The target was the ribosomal subunit interface protein from Burkholderiaceae.

Target sequence: MKPPYELVFQGMPRSDALEAAAARHVSRLDRFRQDISHCRINVVLDEKHDHQGKPFNIRIEVTIPGHQLVSSKERDEDAYVALRNAFSNVTRMLEDTGRKQRGRGKRHDERSAAPATRSDAHE

Starting minibinder sequence: SRARTLIRFYRRDLRYFRDLVREYEEAGDRDGAEEARFLLRREIRKFIAHLRQVRAERRRSGQ

Predicted structure:
């Protein structure tokens, strides 16, 4: 993995199996975006504040140039499901950030290019 | 309870490694399967140690 990541367990002992699963998720994320400079994953077991039998919460913080993205709300009774869902959220946030950056650039370049009413969209 | 939640979690951990062993075996990846089997055995030992610790703590506290 190009950026180092941190994995922290809170309210529970370290799990080698869940860590292995997280490493596989991080590997996929790293292939998706190569400009990630930091990734922190918190696995939290909180029996006192769970939501109807969903005691595991996964928090993921990802740092890219100009942004820090946080997925903090994913909970499940199965820690592996919460982990997968948290990474799915982060992936979607990264996609949204990339679209906004590219779309903003396109709008700035959209000027008096005179395409002469070429209504054919070959795109 | 916390103890019951952790027992359920450890069982899920064991299933993850068992599935991983099967995945490597189906792919013909002998080295990957051997590594996953080692991790599975280690996780089983952790699970048993945890159960023994929970049982010992219940005896000591009387509840």
């Amino acid at each position: 993995m190009k950026p180092p990541y941190e994995l922290v367990f809170q309210g529970m002992p370290r799990s080698d199996a869940l860590e292995a699963a997280a490493a596989r998720h991080v590997s996929r994320l790293d292939r998706f975006r190569q400009d990630i400079s930091h990734c922190r994953i918190n696995v939290v077991l909180d029996e006192k504040h769970d939501h109807q039998g969903k005691p595991f919460n996964i928090r993921i913080e990802v740092t890219i140039p100009g942004h820090q993205l946080v997925s903090s709300k994913e909970r499940d009774e199965d820690a592996y499901v919460a982990l997968r869902n948290a990474f799915s959220n982060v992936t979607r946030m990264l996609e949204d950030t990339g679209r906004k950056q590219r779309g903003r650039g396109k709008r700035h370049d959209e000027r008096s290019a005179a395409p002469a009413t070429r209504s054919d969209a070959h795109e | 309870s916390r103890a019951r939640t952790l027992i359920r979690f450890y069982r899920r951990d064991l299933r993850y490694f068992r599935d991983l062993v099967r995945e490597y075996e189906e792919a013909g990846d002998r080295d990957g399967a051997e590594e996953a089997r080692f991790l599975l055995r280690r996780e089983i030992r952790k699970f048993i140690a945890h159960l023994r610790q929970v049982r010992a703590e219940r005896r000591r506290s009387g509840q």

Every structure and every effect on binding described here came from computation rather than experiment.

For the D13G variant, the interface with the target was predicted to bind far better. In the binder's first helix, D13 had formed hydrogen bonds with target S15 and Y80 and had rested against A17 and Y80. Glycine only grazed the latter two, while binder F17 gained contact with target A20 and binder R2 gained a backbone hydrogen bond with target E47. A carboxylate must shed water to enter a confined site, and that cost may have exceeded the return from its hydrogen bonds. Removing the side chain may also have let the helix sit closer. This variant became the parent sequence.

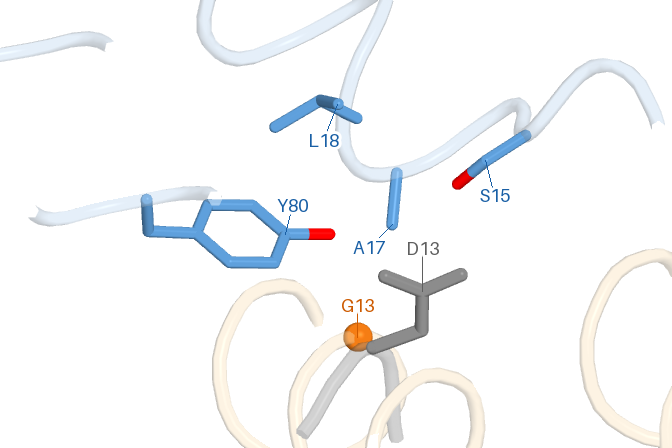
D13G beside target S15, A17, L18 and Y80, with the old side chain in gray, the new residue in orange and the target residues in blue. In every panel, a dashed line is a polar contact in that particular model; the text goes by what most predictions agree on, which may be fewer bonds.

Carrying R4D/I44T, the binder was expected to attach more firmly than the parent sequence. Neither position 4 in the first helix nor position 44 in the second held a lasting contact with the target, before or after mutation, and the backbone hydrogen bond between binder R2 and target E47 disappeared. The contacts did not explain the gain, and neither mutation could be credited alone. Both were carried forward.

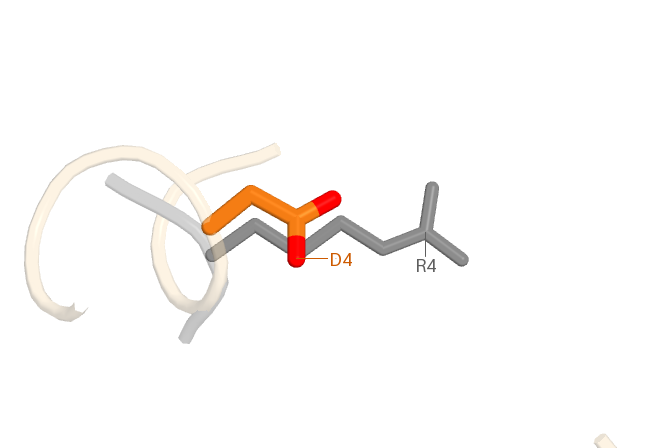
R4D on the binder, with no target residue near enough to be drawn.

The complex formed with the binder bearing R2G was modelled as looser than that of the parent sequence. R2 had donated a hydrogen bond to the backbone of G11 in a target loop, whereas glycine merely brushed target E47. The long arginine side chain probably tethered the start of the helix to that loop, and glycine may also have encouraged the helix to fray. R2 was retained.

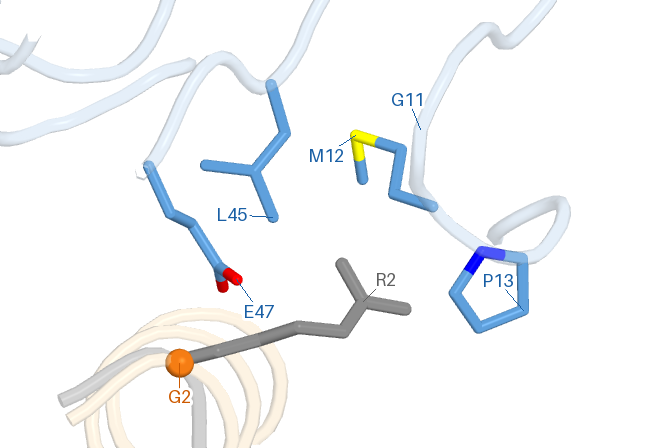
R2G with target G11, M12, P13, L45 and E47.

R12S, applied to the parent sequence, yielded a far looser binder in the prediction. From the first helix, R12 had formed a salt bridge with target D78, lain against D78 and Y80, and hydrogen-bonded to the backbone of E77. Serine kept only the Y80 contact. Binder L6 and Y16 also lost some packing, and new contacts elsewhere did not compensate. The site appeared to need a positive side chain long enough to reach D78, and R12 stayed.

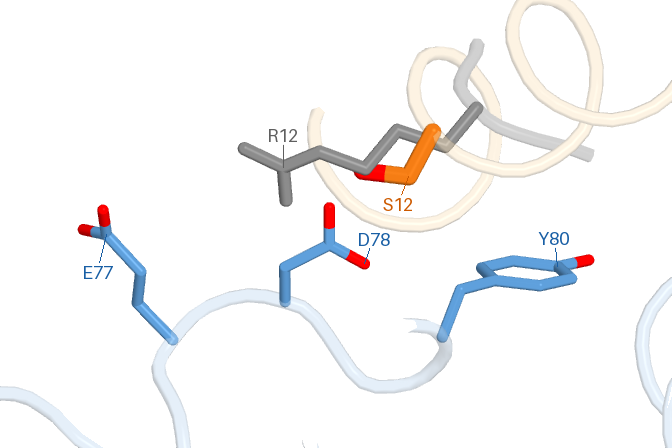
R12S with target E77, D78 and Y80.

For the F17L variant, the computed interface bound better. The phenylalanine, in the first helix, had spread over target D16, A17 and A20, while leucine touched only A17. Binder Y16 lost its contact with A17, but E43 on the second helix now settled against target S15, D16 and A17. The smaller hydrophobic side chain plausibly left room for the second helix to approach. F17L joined the parent sequence.

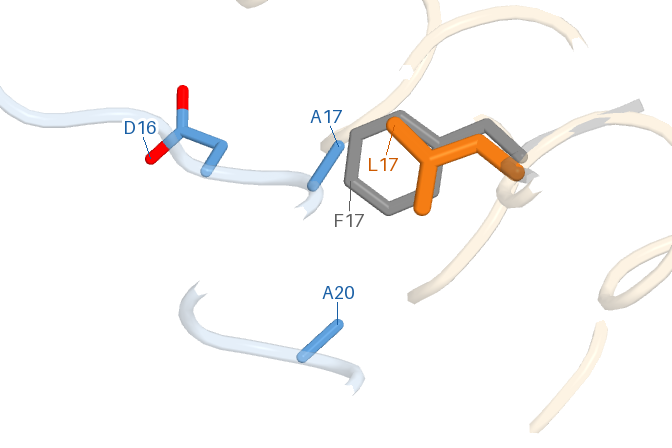
F17L with target D16, A17 and A20.

Carrying L39T, the binder was predicted to attach with about equal firmness. Leucine and threonine at this second-helix position both leaned on target D16. The contact seemed not to require a large hydrophobic group, as is reasonable opposite a charged partner. The parent sequence kept L39.

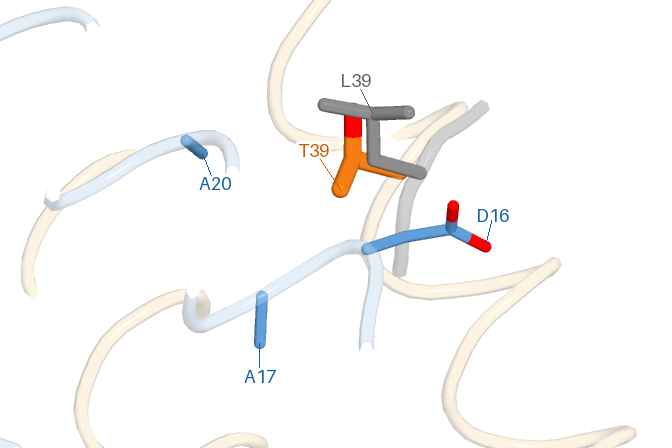
L39T with target D16, A17 and A20.

The complex with the binder bearing E43T was computed to be little different from that of the parent sequence. E43 had hydrogen-bonded to target S15 and the backbone of D16 and had fitted against S15, D16 and A17. Threonine made only glancing contact, and binder K46 lost its hydrogen bond to the backbone of target R14. However, glutamate had also held a negative charge near that of D16, so relief of this repulsion may have offset the lost bonds. The mutation was not adopted.

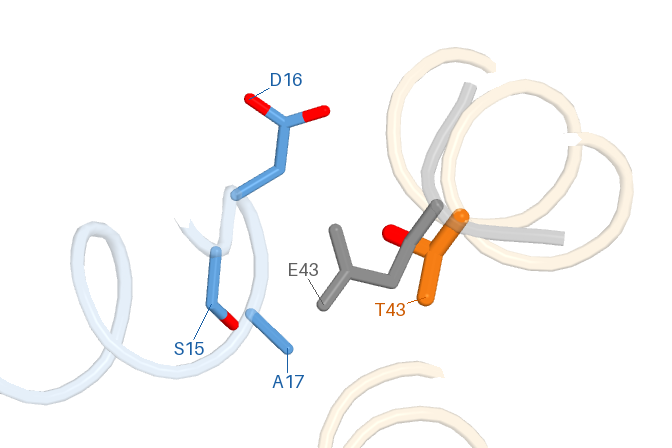
E43T with target S15, D16 and A17.

E43K, at the same position, yielded a binder predicted to be looser. Lysine touched target D16 but replaced neither of glutamate's hydrogen bonds. Among other shifts, binder K46 lost both its salt bridge with D16 and its bond to the R14 backbone. Since binder R42 and K46 already paired with that aspartate in the parent sequence, a further positive charge may have disturbed its neighbors more than it attracted the target. E43 remained.

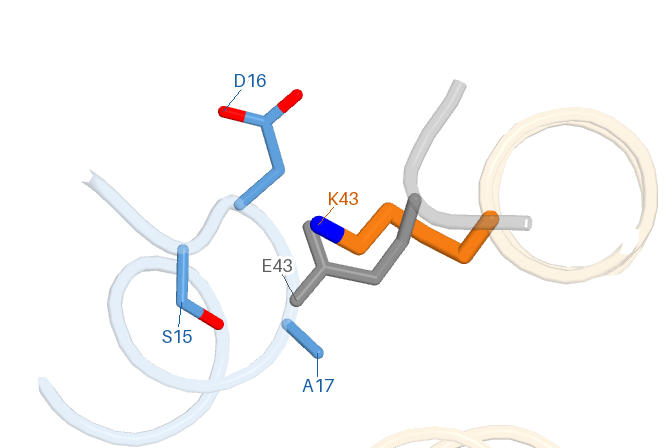
E43K with target S15, D16 and A17.

For the F9I variant, the modelled interface bound about as well as before. F9 had projected from the first helix into a largely hydrophobic patch formed by target M12, S15, L18, F56 and A79. Isoleucine kept F56 and A79 and added Y80, while binder T5 reached target L45 and binder R8 took over from R12 in bonding to the E77 backbone. These adjustments may have made up for the missing ring. F9 was kept.

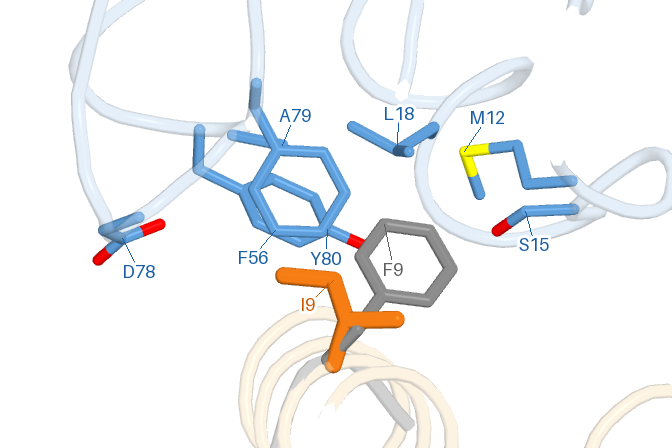
F9I with target M12, S15, L18, F56, D78, A79 and Y80.

With L39K, the binder was expected to hold the target about as firmly as the parent sequence did. Lysine lay against target D16, as leucine had, but formed no salt bridge despite its opposite charge. The hydrogen bond from binder R12 to the backbone of target E77 lapsed without evident cost. The parent sequence was unchanged.

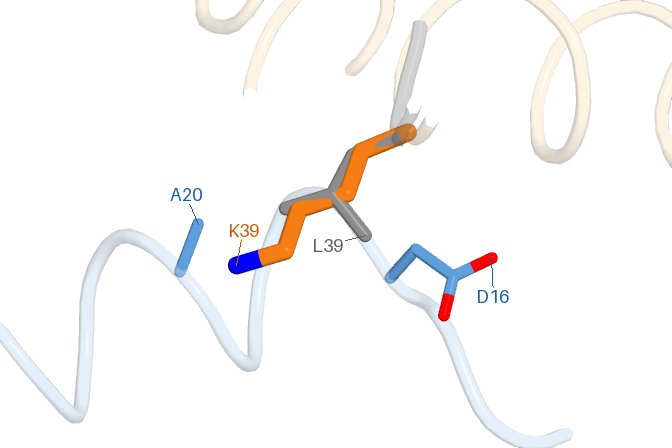
L39K with target D16 and A20.

The complex formed by the target and the binder bearing T5I/E23K was predicted to be about as tight as that of the parent sequence. Early in the first helix, isoleucine gave up threonine's hydrogen bond to target E47, kept the contact with F56 and added P55. Farther along, E23K replaced a salt bridge to target R24 with a meeting of like charges, and R24 exchanged its hydrogen bond with binder Y16 for one with binder Y24. Either both mutations mattered little or their effects cancelled. Neither was carried forward.

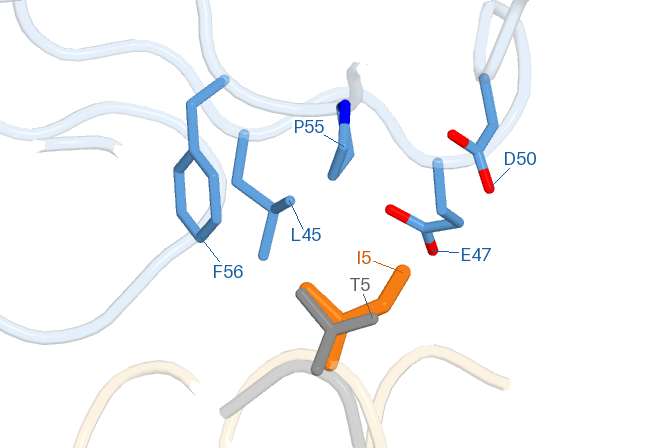
T5I with target L45, E47, D50, P55 and F56.

E43R, applied to the parent sequence, gave a looser binder in the model. Arginine formed a salt bridge with target D16 but lacked glutamate's hydrogen bonds. The backbone bonds from binder K46 to target R14 and from binder R12 to target E77 were lost, as was the contact of binder Y16 with target A20. Because threonine had shed the glutamate's bonds without penalty, the likelier liability was what lysine and arginine shared, a long positive side chain beside binder R42 and K46. The mutation was set aside.

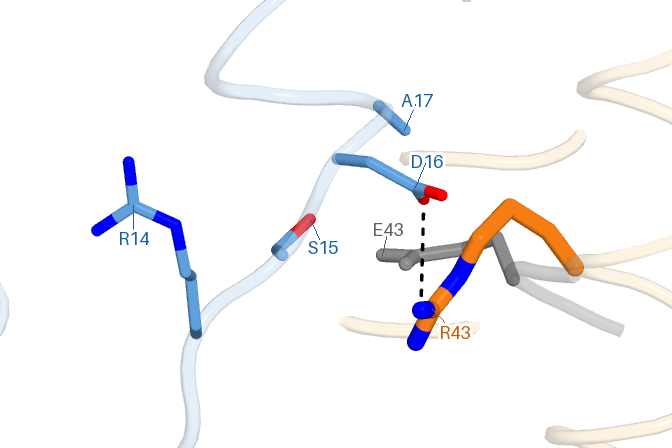
E43R with target R14, S15, D16 and A17.

For the L17V variant, predicted binding at the interface was essentially unchanged. Valine met target A17 just as leucine had, although binder Y16 slipped from target A20 and binder R12 released the E77 backbone. Either aliphatic residue seemed adequate opposite the small alanine, consistent with phenylalanine having been too bulky there. L17 stayed in the parent sequence.

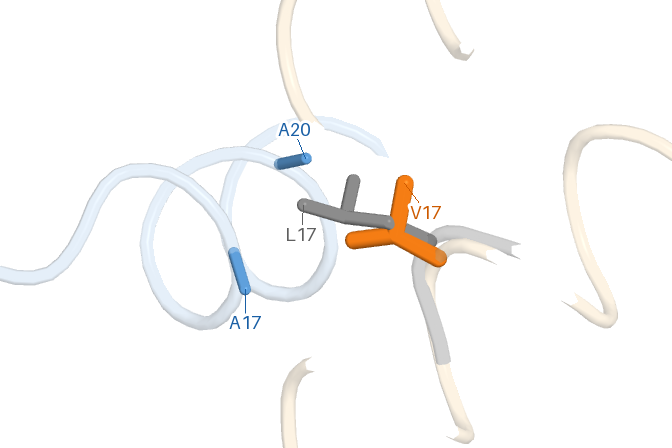
L17V with target A17 and A20.

Carrying F9T, the binder was computed to attach with much the same firmness. Of the target patch that phenylalanine had covered, threonine reached only F56. As with isoleucine, binder T5 gained target L45 and binder R8 replaced R12 at the E77 backbone. Together these variants suggested that the ring was dispensable despite its broad footprint, perhaps because neighboring residues could adjust. With no gain from the mutation, F9 remained.

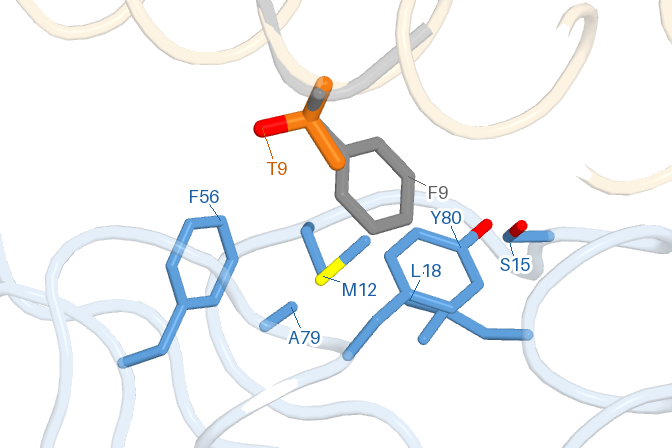
F9T with target M12, S15, L18, F56, A79 and Y80.

The complex with the binder bearing L6Y/E43Q was expected to be looser than that of the parent sequence. In the first helix, tyrosine preserved leucine's contacts with target P13 and L45 and bonded to the G11 backbone, while binder R2 lost its own bond there. Glutamine removed the charge repulsion with target D16 and kept the bond to its backbone, but not the bond to S15. Binder R12 and K46 also lost their bonds to the target backbone. Displacement of R2 by tyrosine would fit the R2G result, although neither mutation was tested alone. Both were dropped.

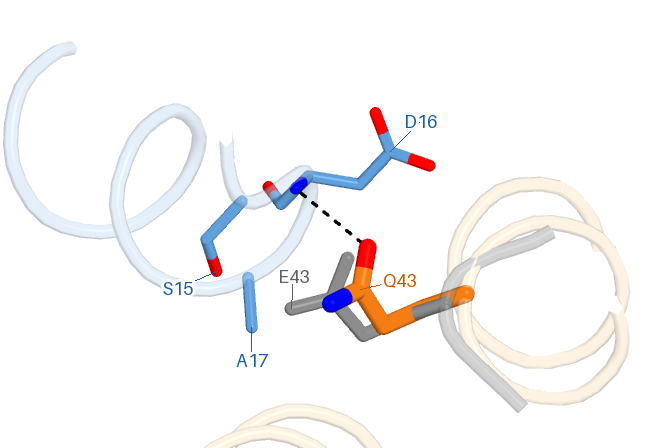
E43Q with target S15, D16 and A17.

Y10M yielded a binder predicted to be equivalent to the parent sequence. The tyrosine, in the first helix, had only skimmed target P13, and methionine made no persistent contact. Binder R12 and K46 lost their bonds to the target backbone and E43 lost touch with target A17, with no apparent penalty. Position 10 seemed peripheral to recognition, and Y10 was left in place.

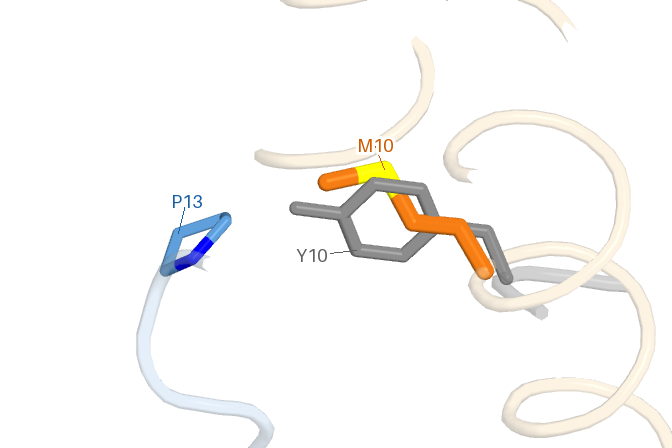
Y10M with target P13.

For the R12K/Y16R variant, the interface was modelled as binding about equally well. Lysine preserved the salt bridge with target D78 while giving up arginine's contacts with E77 and Y80. One helical turn away, Y16 had covered target A20, A21 and Y80 and hydrogen-bonded to R24, and its replacement kept only Y80. Binder R2 and F9 gained contacts with target E47 and Y80, respectively. Set beside R12S, the result pointed to charge pairing with D78 as the main role of position 12, though compensation between the mutations could not be excluded. Neither was adopted.

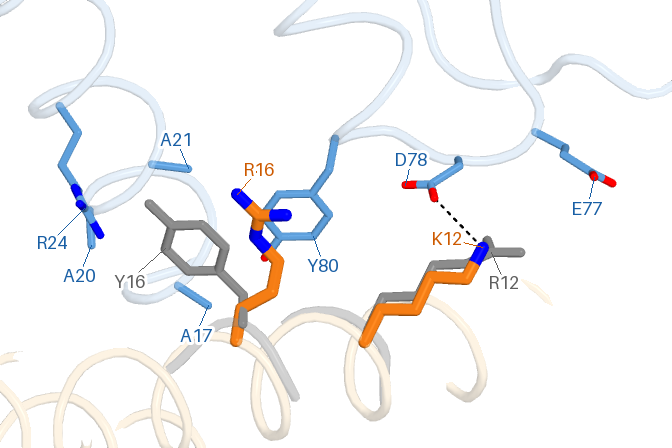
R12K and Y16R with target A17, A20, A21, R24, E77, D78 and Y80.

Carrying L6H/K46R, the binder was predicted to attach far less firmly. L6 had nestled against target P13 and L45, whereas the more polar histidine scarcely reached L45. On the second helix, arginine maintained lysine's salt bridge with target D16 but not its bond to the R14 backbone. Other losses included the hydrogen bond from binder R2 to target G11. Since the R14 bond had vanished harmlessly in other variants, disruption around positions 6 and 2 was the more plausible cause, but the paired mutations left this unproven. L6 and K46 were retained.

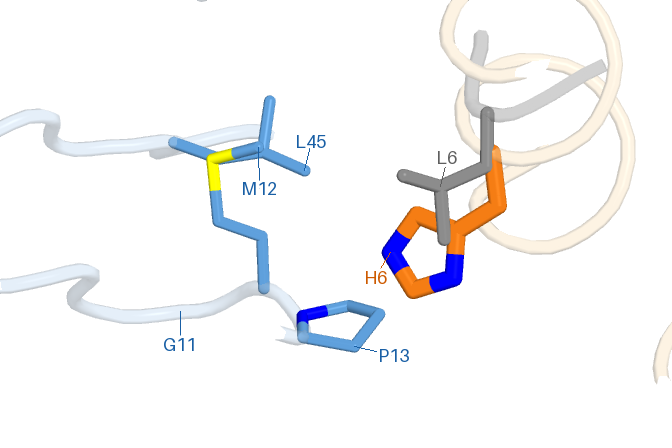
L6H with target G11, M12, P13 and L45.

The complex formed with the binder bearing L20F was computed to be about as tight as that of the parent sequence. Both leucine and phenylalanine reached from the first helix to lie against target R24, and the bond from binder R12 to the E77 backbone again lapsed. The larger ring found no additional partner, which may explain why it brought no benefit. L20 was kept.

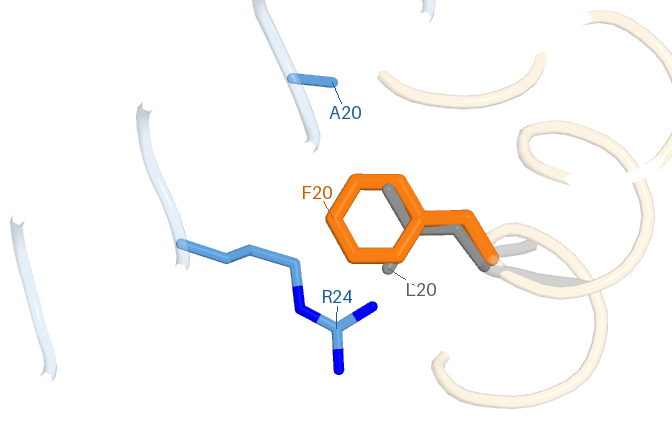
L20F with target A20 and R24.

The best design overall carried R4D/D13G/F17L/I44T. It was predicted to bind far better than the starting sequence, and its interface was modelled with confidence.

Final sequence: SRADTLIRFYRRGLRYLRDLVREYEEAGDRDGAEEARFLLRRETRKFIAHLRQVRAERRRSGQ

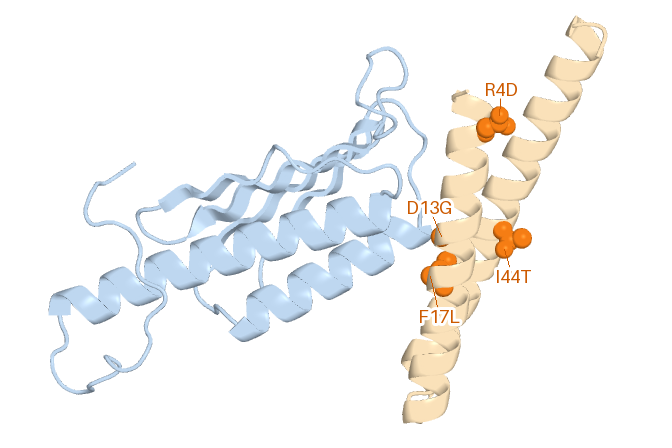
The whole final complex, with the target in pale blue, the binder in pale orange and the side chains that differ from the start as orange spheres.

Against this target, the predictions favored a first helix with glycine rather than aspartate at position 13 and a modest aliphatic residue, leucine or valine, at position 17, both facing target A17. The helix appeared to be anchored by a long positive side chain at position 12 paired with target D78, by arginine at position 2 bonded to the G11 backbone and, on the evidence of paired mutations only, by leucine at position 6 against target P13 and L45. On the second helix, R42 and K46 paired with target D16, while position 43 accepted glutamate or threonine. R4D/I44T was favored as a pair, for reasons the contacts did not reveal.

Binder positions 9, 10, 20 and 39 tolerated the replacements tried, as did positions 5, 16 and 23 within paired mutations. The predictions disfavored cutting position 2 back to glycine or position 12 to serine, placing phenylalanine at position 17, and adding lysine or arginine at position 43, even when that created a salt bridge. Both variants with a polar aromatic residue at position 6 also fared worse. Overall, they favored small side chains opposite target A17, with longer ones on either side reaching the target's loops.